Researcher: The target is the Type I restriction enzyme R protein N-terminal domain-containing protein from Veillonellaceae.

Target sequence: MDGFGFKYLSVIKECMDQVYREIPNLINQRGREIGHEQSISFRLGYYLSNALKDKMGYYIDLEYNNDYGKKGDEKYNSEGKKVRPDIIFHDRKKNNLFVIEMKKGDVSDDREKVWNYMQKNTQHYKEGYCIYHLKEYPYIIEAFKRNEEDDDIEKKIFECNKDGCIKK

Starting minibinder: NAERIRQLVINQLAYIAKEQDPDIRRRLQAAAERLRRERDPRAIDRAAHIMMPFLENGGPVEDLIEKLSQ

Structure prediction before any mutation:
């Protein structure tokens, strides 16, 4: 699959294909939520860990509080909900490669969260992904990348199914 | 790769434990501690494969704890 200029889009899509193959009820669930968002993100994290294992010194982490003693994400959601990225790929130091936020339904505040994680004065992720409408197949990936030259953030929206992703 | 998988499972166990009665919470924490000390990569991967169907299908947390104790 073409990554459309996003370094990790292809591997994320391939791992999402595995998620849909291995959770057979994900598309057909109608309110009996056996496939919770945690089950989806756990399985995606597992597949990503395997797919990215050759990048030495980098790790997939789920719901990571990566700043010991720091609650930096809480100031973006002060209504008592902690803000933690669903899935991140990083060296557990200064190098933050991508962040993923997942929702079964509407993406609403995940765009803002991903954008904020990519800022110079926060975690400075190089790429960000909002993955949503998981039960409304085709699902959506909104991909964000920081341009190497000017630090501007480019966003593109993809509709994704078993056959691939179509840029919108 | 075993270390990445270990952390995935431990984090998920901690998440599950937040919603449990104190006795079950202690048992989940004990399972996480055993996994922290586990040296065998295949045992770590087995723990992930126990976690995946539990998260997908649900069920009693006691069953998860028992399977992780094997």

Modeller: All structures and binding outcomes here are computed predictions, with nothing measured experimentally.

Researcher: What does M52N+E56K do to the starting binder?

Modeller: It is predicted to impair binding, and no reliable pose emerges. In the binder's third helix, M52 lies against the target's F42, R43 and Y46, while E56 forms a salt bridge with R43. Asparagine offers less nonpolar surface and lysine may repel R43, so either could be responsible. The starting binder remains the template.

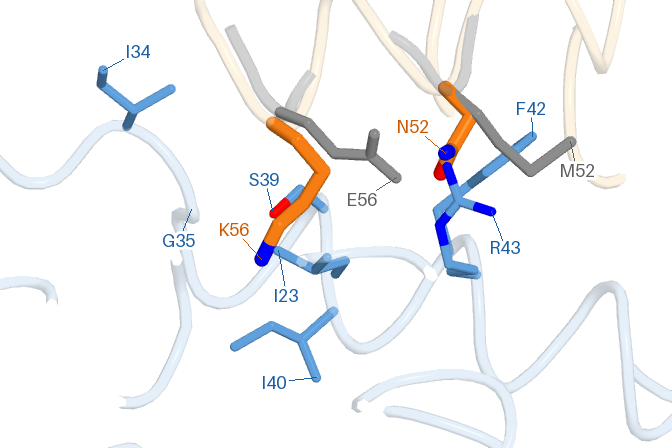
M52N+E56K overlaid on the starting pose near target F42 and R43, with old side chains gray, new ones orange and target residues blue. The close-ups each come from a single predicted structure, whose polar contacts are dashed; only those that persist from model to model count as bonds in the text.

Researcher: And E56D alone?

Modeller: Predicted affinity rises sharply. Aspartate gives up glutamate's contact with target I23, but keeps the R43 salt bridge and adds a hydrogen bond to target S39. The shorter acid seems well placed to serve both partners. Binder Q12 and Y15 also gain contacts with target Y64. This mutant becomes the template.

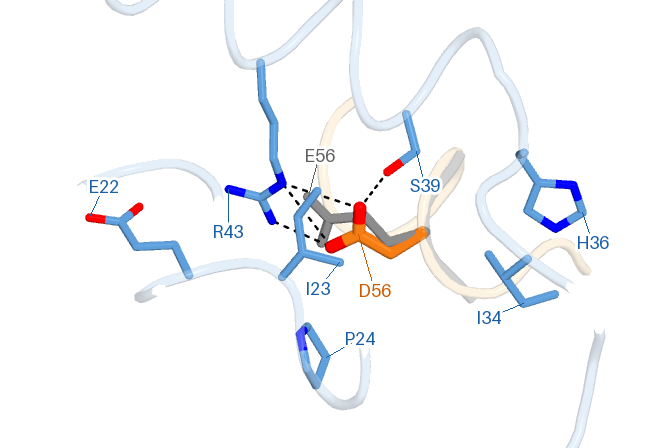
E56D with target I23, S39 and R43.

Researcher: What about N11Q+P60S?

Modeller: Computed binding goes down, so neither is kept. In the first helix, position 11 trades contact with target N65 for a hydrogen bond to target D61, and binder Q12 loses its packing against Y64. Binder loop position 60 has no consistent target contact either way, though removing proline could loosen the loop. The cause is unresolved.

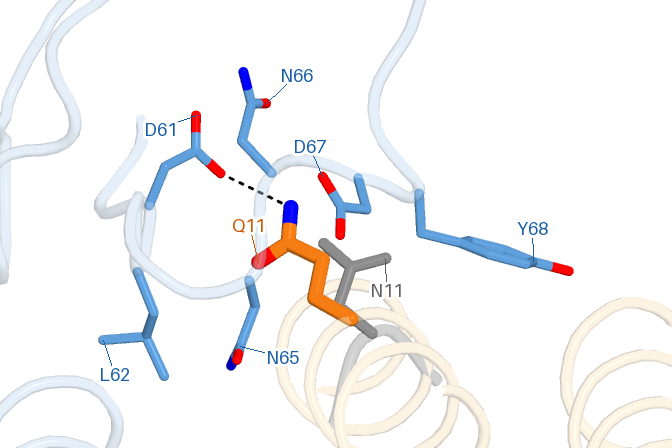
N11Q with target D61, L62 and N65.

Researcher: How does Y15R+D45E fare?

Modeller: Predicted affinity rises, and both enter the template. Tyrosine 15, in the first helix, rested against the target's Q38, Y64 and N65. Arginine keeps Q38, hydrogen-bonds to S41 and forms a salt bridge with E63, plausibly a better match for this polar patch. In the third helix, E45 retains the hydrogen bond to target Y46. Binder Q7 gains a hydrogen bond to target Y68, while Q12 leaves Y64. Neither mutation can take sole credit.

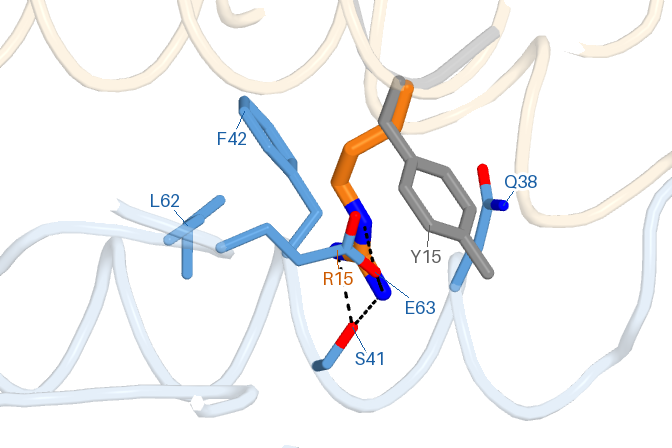
Y15R, with the old binder overlaid on the new pose, beside target Q38, S41 and E63.

Researcher: What happens with Q7D+N11Q?

Modeller: The pair is predicted to improve binding and is carried forward. First-helix position 7 exchanges its contacts with target Y68 for a salt bridge to target R92. Q11 keeps asparagine's hydrogen bond to the backbone of target L62 and also reaches D61, bonding and packing there. N11Q was part of an unfavorable pair earlier, so its value may depend on its surroundings, or the partner mutations may decide both outcomes.

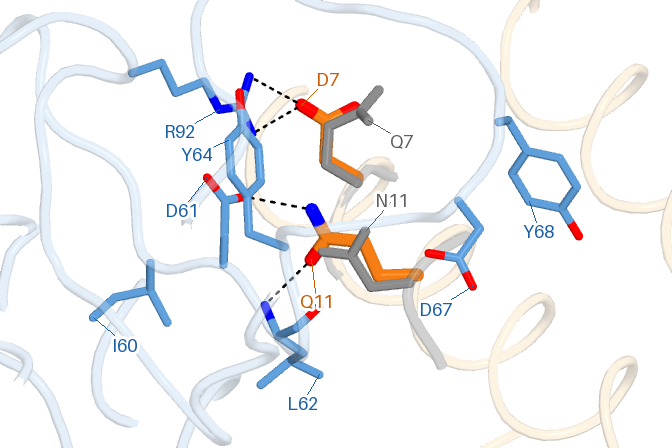
Q7D+N11Q with target D61, L62, Y68 and R92.

Researcher: And R4W+E45D?

Modeller: Computed binding drops steeply, and the template stays. Near the start of the first helix, R4 hydrogen-bonds to the backbone of target Y58 and lies against Y59. Tryptophan touches more of the target, including S49 and K53, but loses that bond. D45 still bonds to target Y46 without packing on it. Farther away, binder Q12 and R15 lose their hydrogen bonds to Q38 and S41, suggesting that the helix shifts.

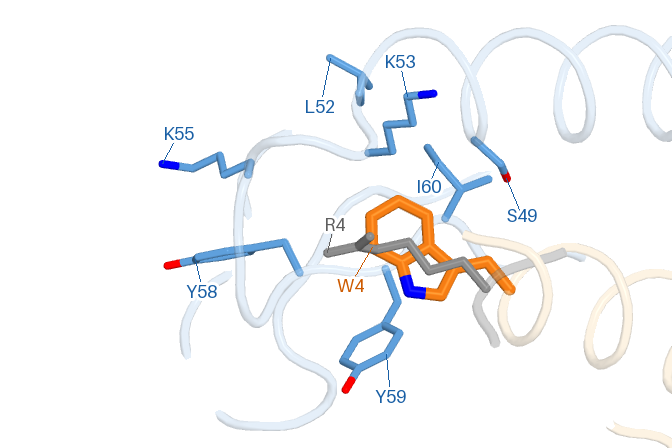
R4W with target S49, K53, Y58 and Y59.

Researcher: What does R4L+D56M give?

Modeller: A large fall in predicted affinity, with no dependable pose, so it is set aside. Leucine's side chain cannot make R4's hydrogen bond to the target's Y58 backbone, and methionine lacks D56's charge for target R43. The mutant probably loosens both ends of the interface.

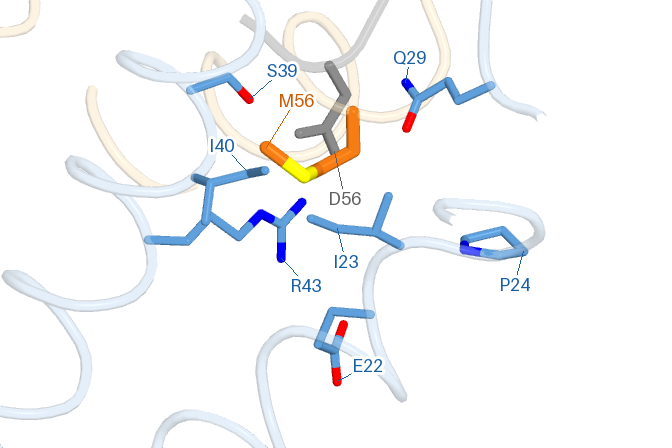
D56M with target I23, S39 and R43.

Researcher: What about D56V by itself?

Modeller: It is predicted to impair binding severely and is not kept. Valine only grazes the target's G35, S39 and R43, making neither the hydrogen bond nor the salt bridge. Binder R15 also loses its bond to target S41. As a single mutation, this is good evidence that aspartate's polar contacts matter.

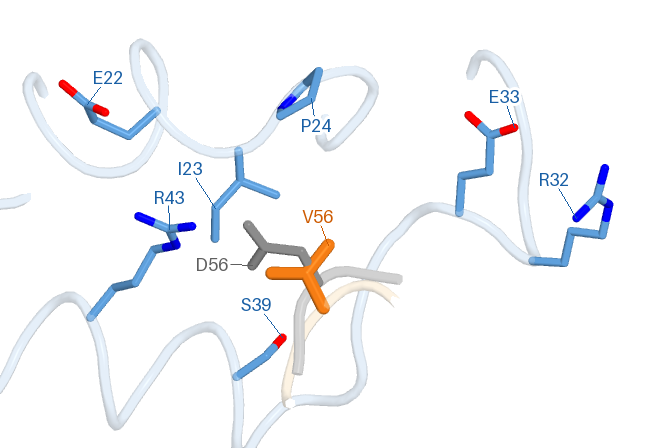
D56V with target S39 and R43.

Researcher: And L8F?

Modeller: Computed binding goes far down, and the binder has no trustworthy placement. L8, in the first helix, nestles against I60 and L62 on a target strand. Phenylalanine is also hydrophobic, but its rigid ring may be too bulky for that space. Leucine stays.

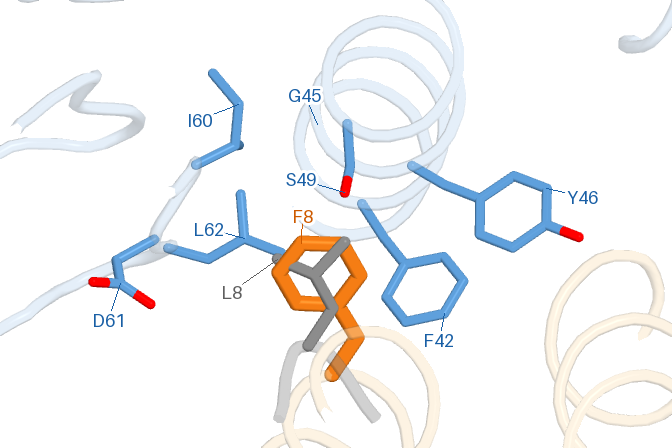
L8F with target F42, Y46, I60 and L62.

Researcher: How does the reversal D56E do in this template?

Modeller: Predicted affinity falls, so aspartate remains. Glutamate keeps the salt bridge to target R43 and regains I23, but loses the S39 hydrogen bond. New contacts from binder D7 and Q11 to target Y68 do not compensate. This mirrors the earlier swap, suggesting that length matters as well as charge.

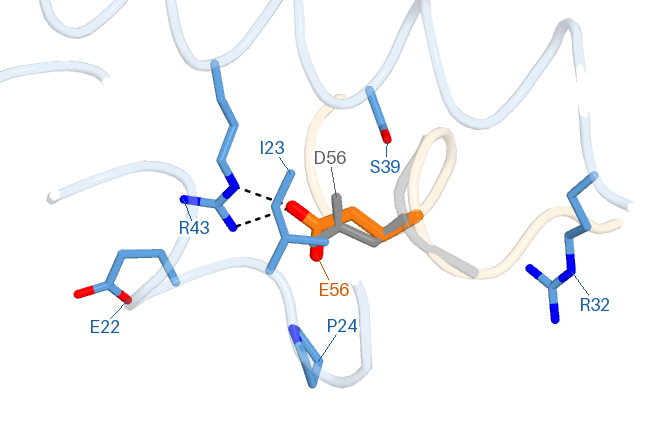
D56E with target I23, S39 and R43.

Researcher: What about D7Q+R15Y?

Modeller: Restoring those starting residues sends computed binding sharply down, and the template is unchanged. Q7 merely brushes the target's D61 and R92. Y15 bonds to target Q38 and returns to Y64 and N65, giving up S41 and E63. The salt bridges at both positions disappear, a likely cause, though their shares cannot be separated.

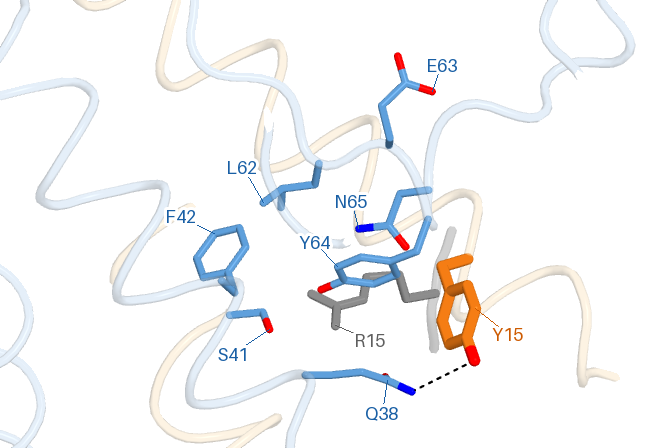
R15Y with target Q38, S41, E63, Y64 and N65.

Researcher: And E45S+L55D?

Modeller: They are predicted to impair binding greatly, and both are dropped. Serine seems too short to hold target Y46. In the third helix, L55 covered the target's Q38, S39 and F42, whereas aspartate contacts only S39, with a hydrogen bond. Binder A48 also loses Y46, and M52 loses F42. The new bond probably cannot repay the lost cover over these aromatic rings.

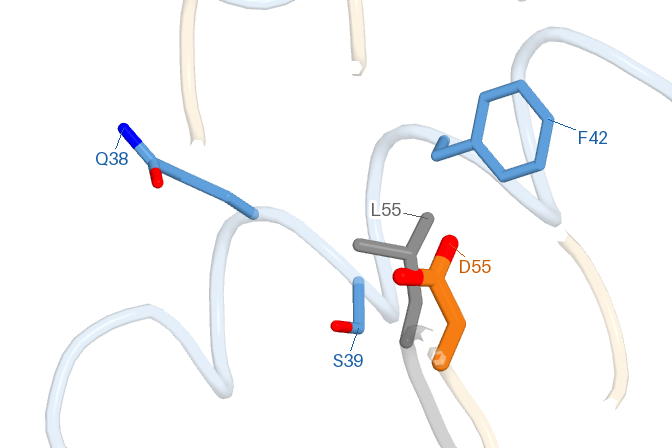
L55D with target Q38, S39 and F42.

Researcher: What does R4K+D56E do?

Modeller: Predicted affinity falls a long way, despite the conserved charges, so the template stands. Lysine keeps the target's Y58 and Y59 contacts and adds a bond to the K53 backbone. E56 again keeps R43 without the S39 hydrogen bond. Binder V9 loses target F42, and Q11 loses its bond to the L62 backbone. D56E alone cost less, so lysine may add harm, though its own contacts do not explain why.

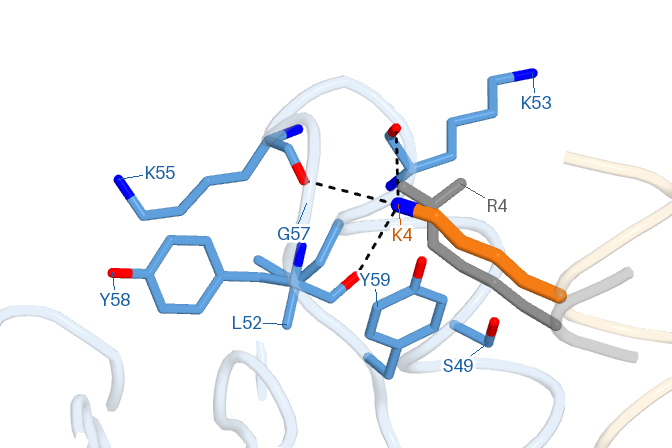
R4K with target K53, Y58 and Y59.

Researcher: How about V9T?

Modeller: Computed binding is essentially unchanged, and valine is retained. V9, in the first helix, packs against target F42. Threonine, similar in shape but more polar, hardly reaches it, while binder Q11 gains a hydrogen bond to target Y68. The V9 contact may be minor, or the changes may offset each other.

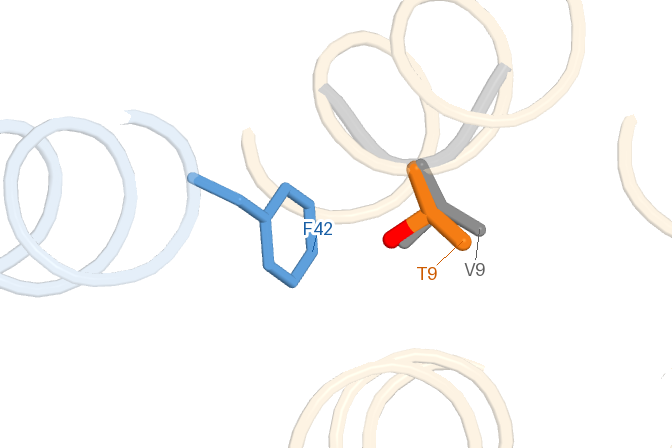
V9T with target F42.

Researcher: And M51F+M52V?

Modeller: Predicted affinity drops heavily, with no convincing pose, so both methionines stay. These third-helix neighbors contact target F42, and M52 extends to R43 and Y46. Phenylalanine may crowd the site, while valine has less reach and is less favorable in a helix. Either could upset the fit.

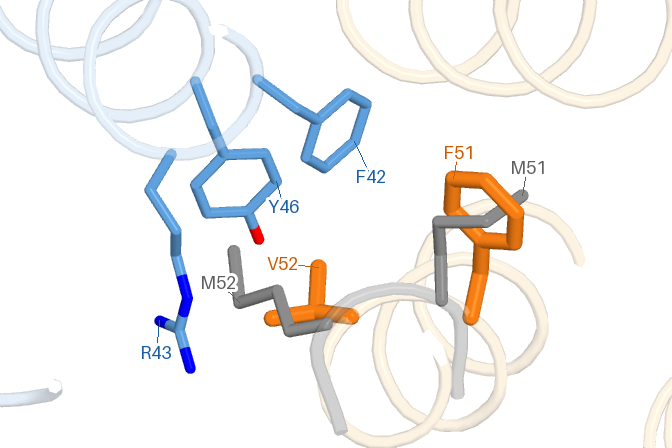
M51F+M52V with target F42, R43 and Y46.

Researcher: What happens with R15I+L55M?

Modeller: Computed binding goes down markedly, and neither is adopted. Isoleucine still touches target E63, but cannot form the salt bridge or the S41 hydrogen bond. M55 keeps the target's Q38 and S39, bonding to S39 through its backbone, yet loses F42. Either the polar loss or the reduced aromatic packing could account for it.

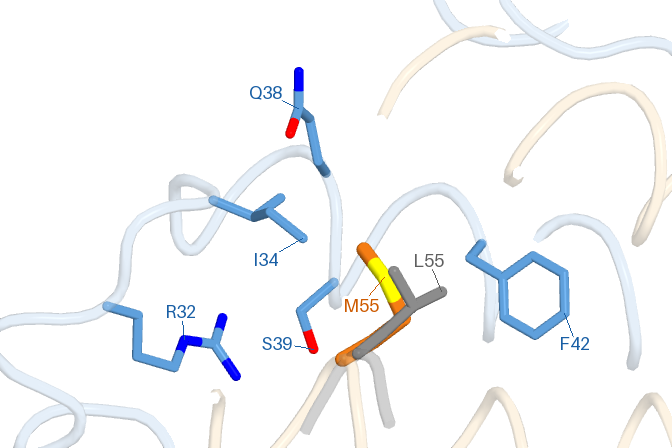
L55M with target Q38, S39 and F42.

Researcher: And M52L?

Modeller: It is predicted to impair binding, so methionine stays. Leucine touches the same target residues, F42, R43 and Y46, so the contacts alone do not explain the result. Methionine's flexible, unbranched chain may simply fit among them better.

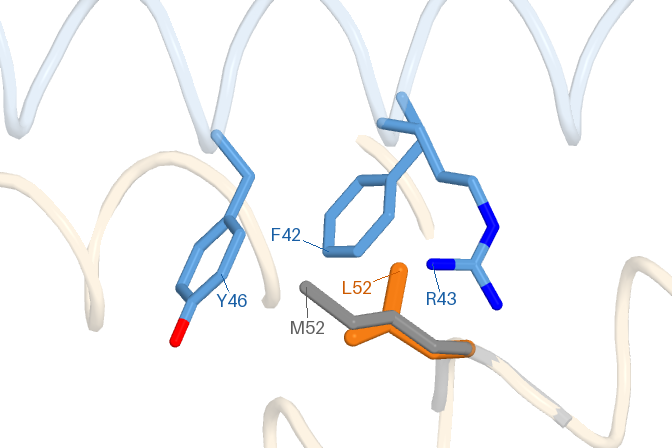
M52L with target F42, R43 and Y46.

Researcher: Which design comes out best overall?

Modeller: The template carrying Q7D+N11Q+Y15R+D45E+E56D. Its predicted binding is far better than the starting binder's, and its interface is modelled with confidence.

Final sequence: NAERIRDLVIQQLARIAKEQDPDIRRRLQAAAERLRRERDPRAIERAAHIMMPFLDNGGPVEDLIEKLSQ

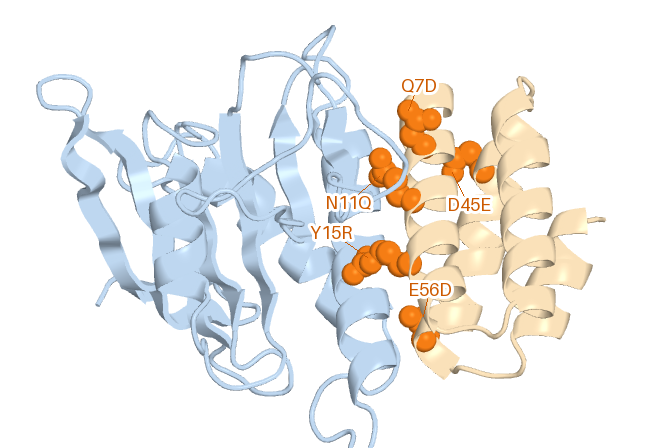
The final complex, with the target pale blue, the binder pale orange and side chains that differ from the start as orange spheres.

Researcher: What does this target want from a binder?

Modeller: The predictions favor a closely fitted hydrophobic center: binder M51, M52 and L55 around target F42, with M52 also reaching Y46, and L8 against target I60 and L62. Position 9 tolerates threonine.

Around that center, they favor matched polar residues, most clearly a short acid at binder position 56 for target S39 and R43. Binder R15 pairs with target E63 and S41, D7 with R92, Q11 with D61 and the L62 backbone, E45 with Y46, and R4 with the Y58 backbone. Support for those choices is less direct, because they were changed only in pairs.

The predictions argue against phenylalanine at 8, leucine at 52, and a longer acid or a nonpolar residue at 56. They also discourage combinations that remove the salt bridges or uncover target F42, even when new contacts appear elsewhere.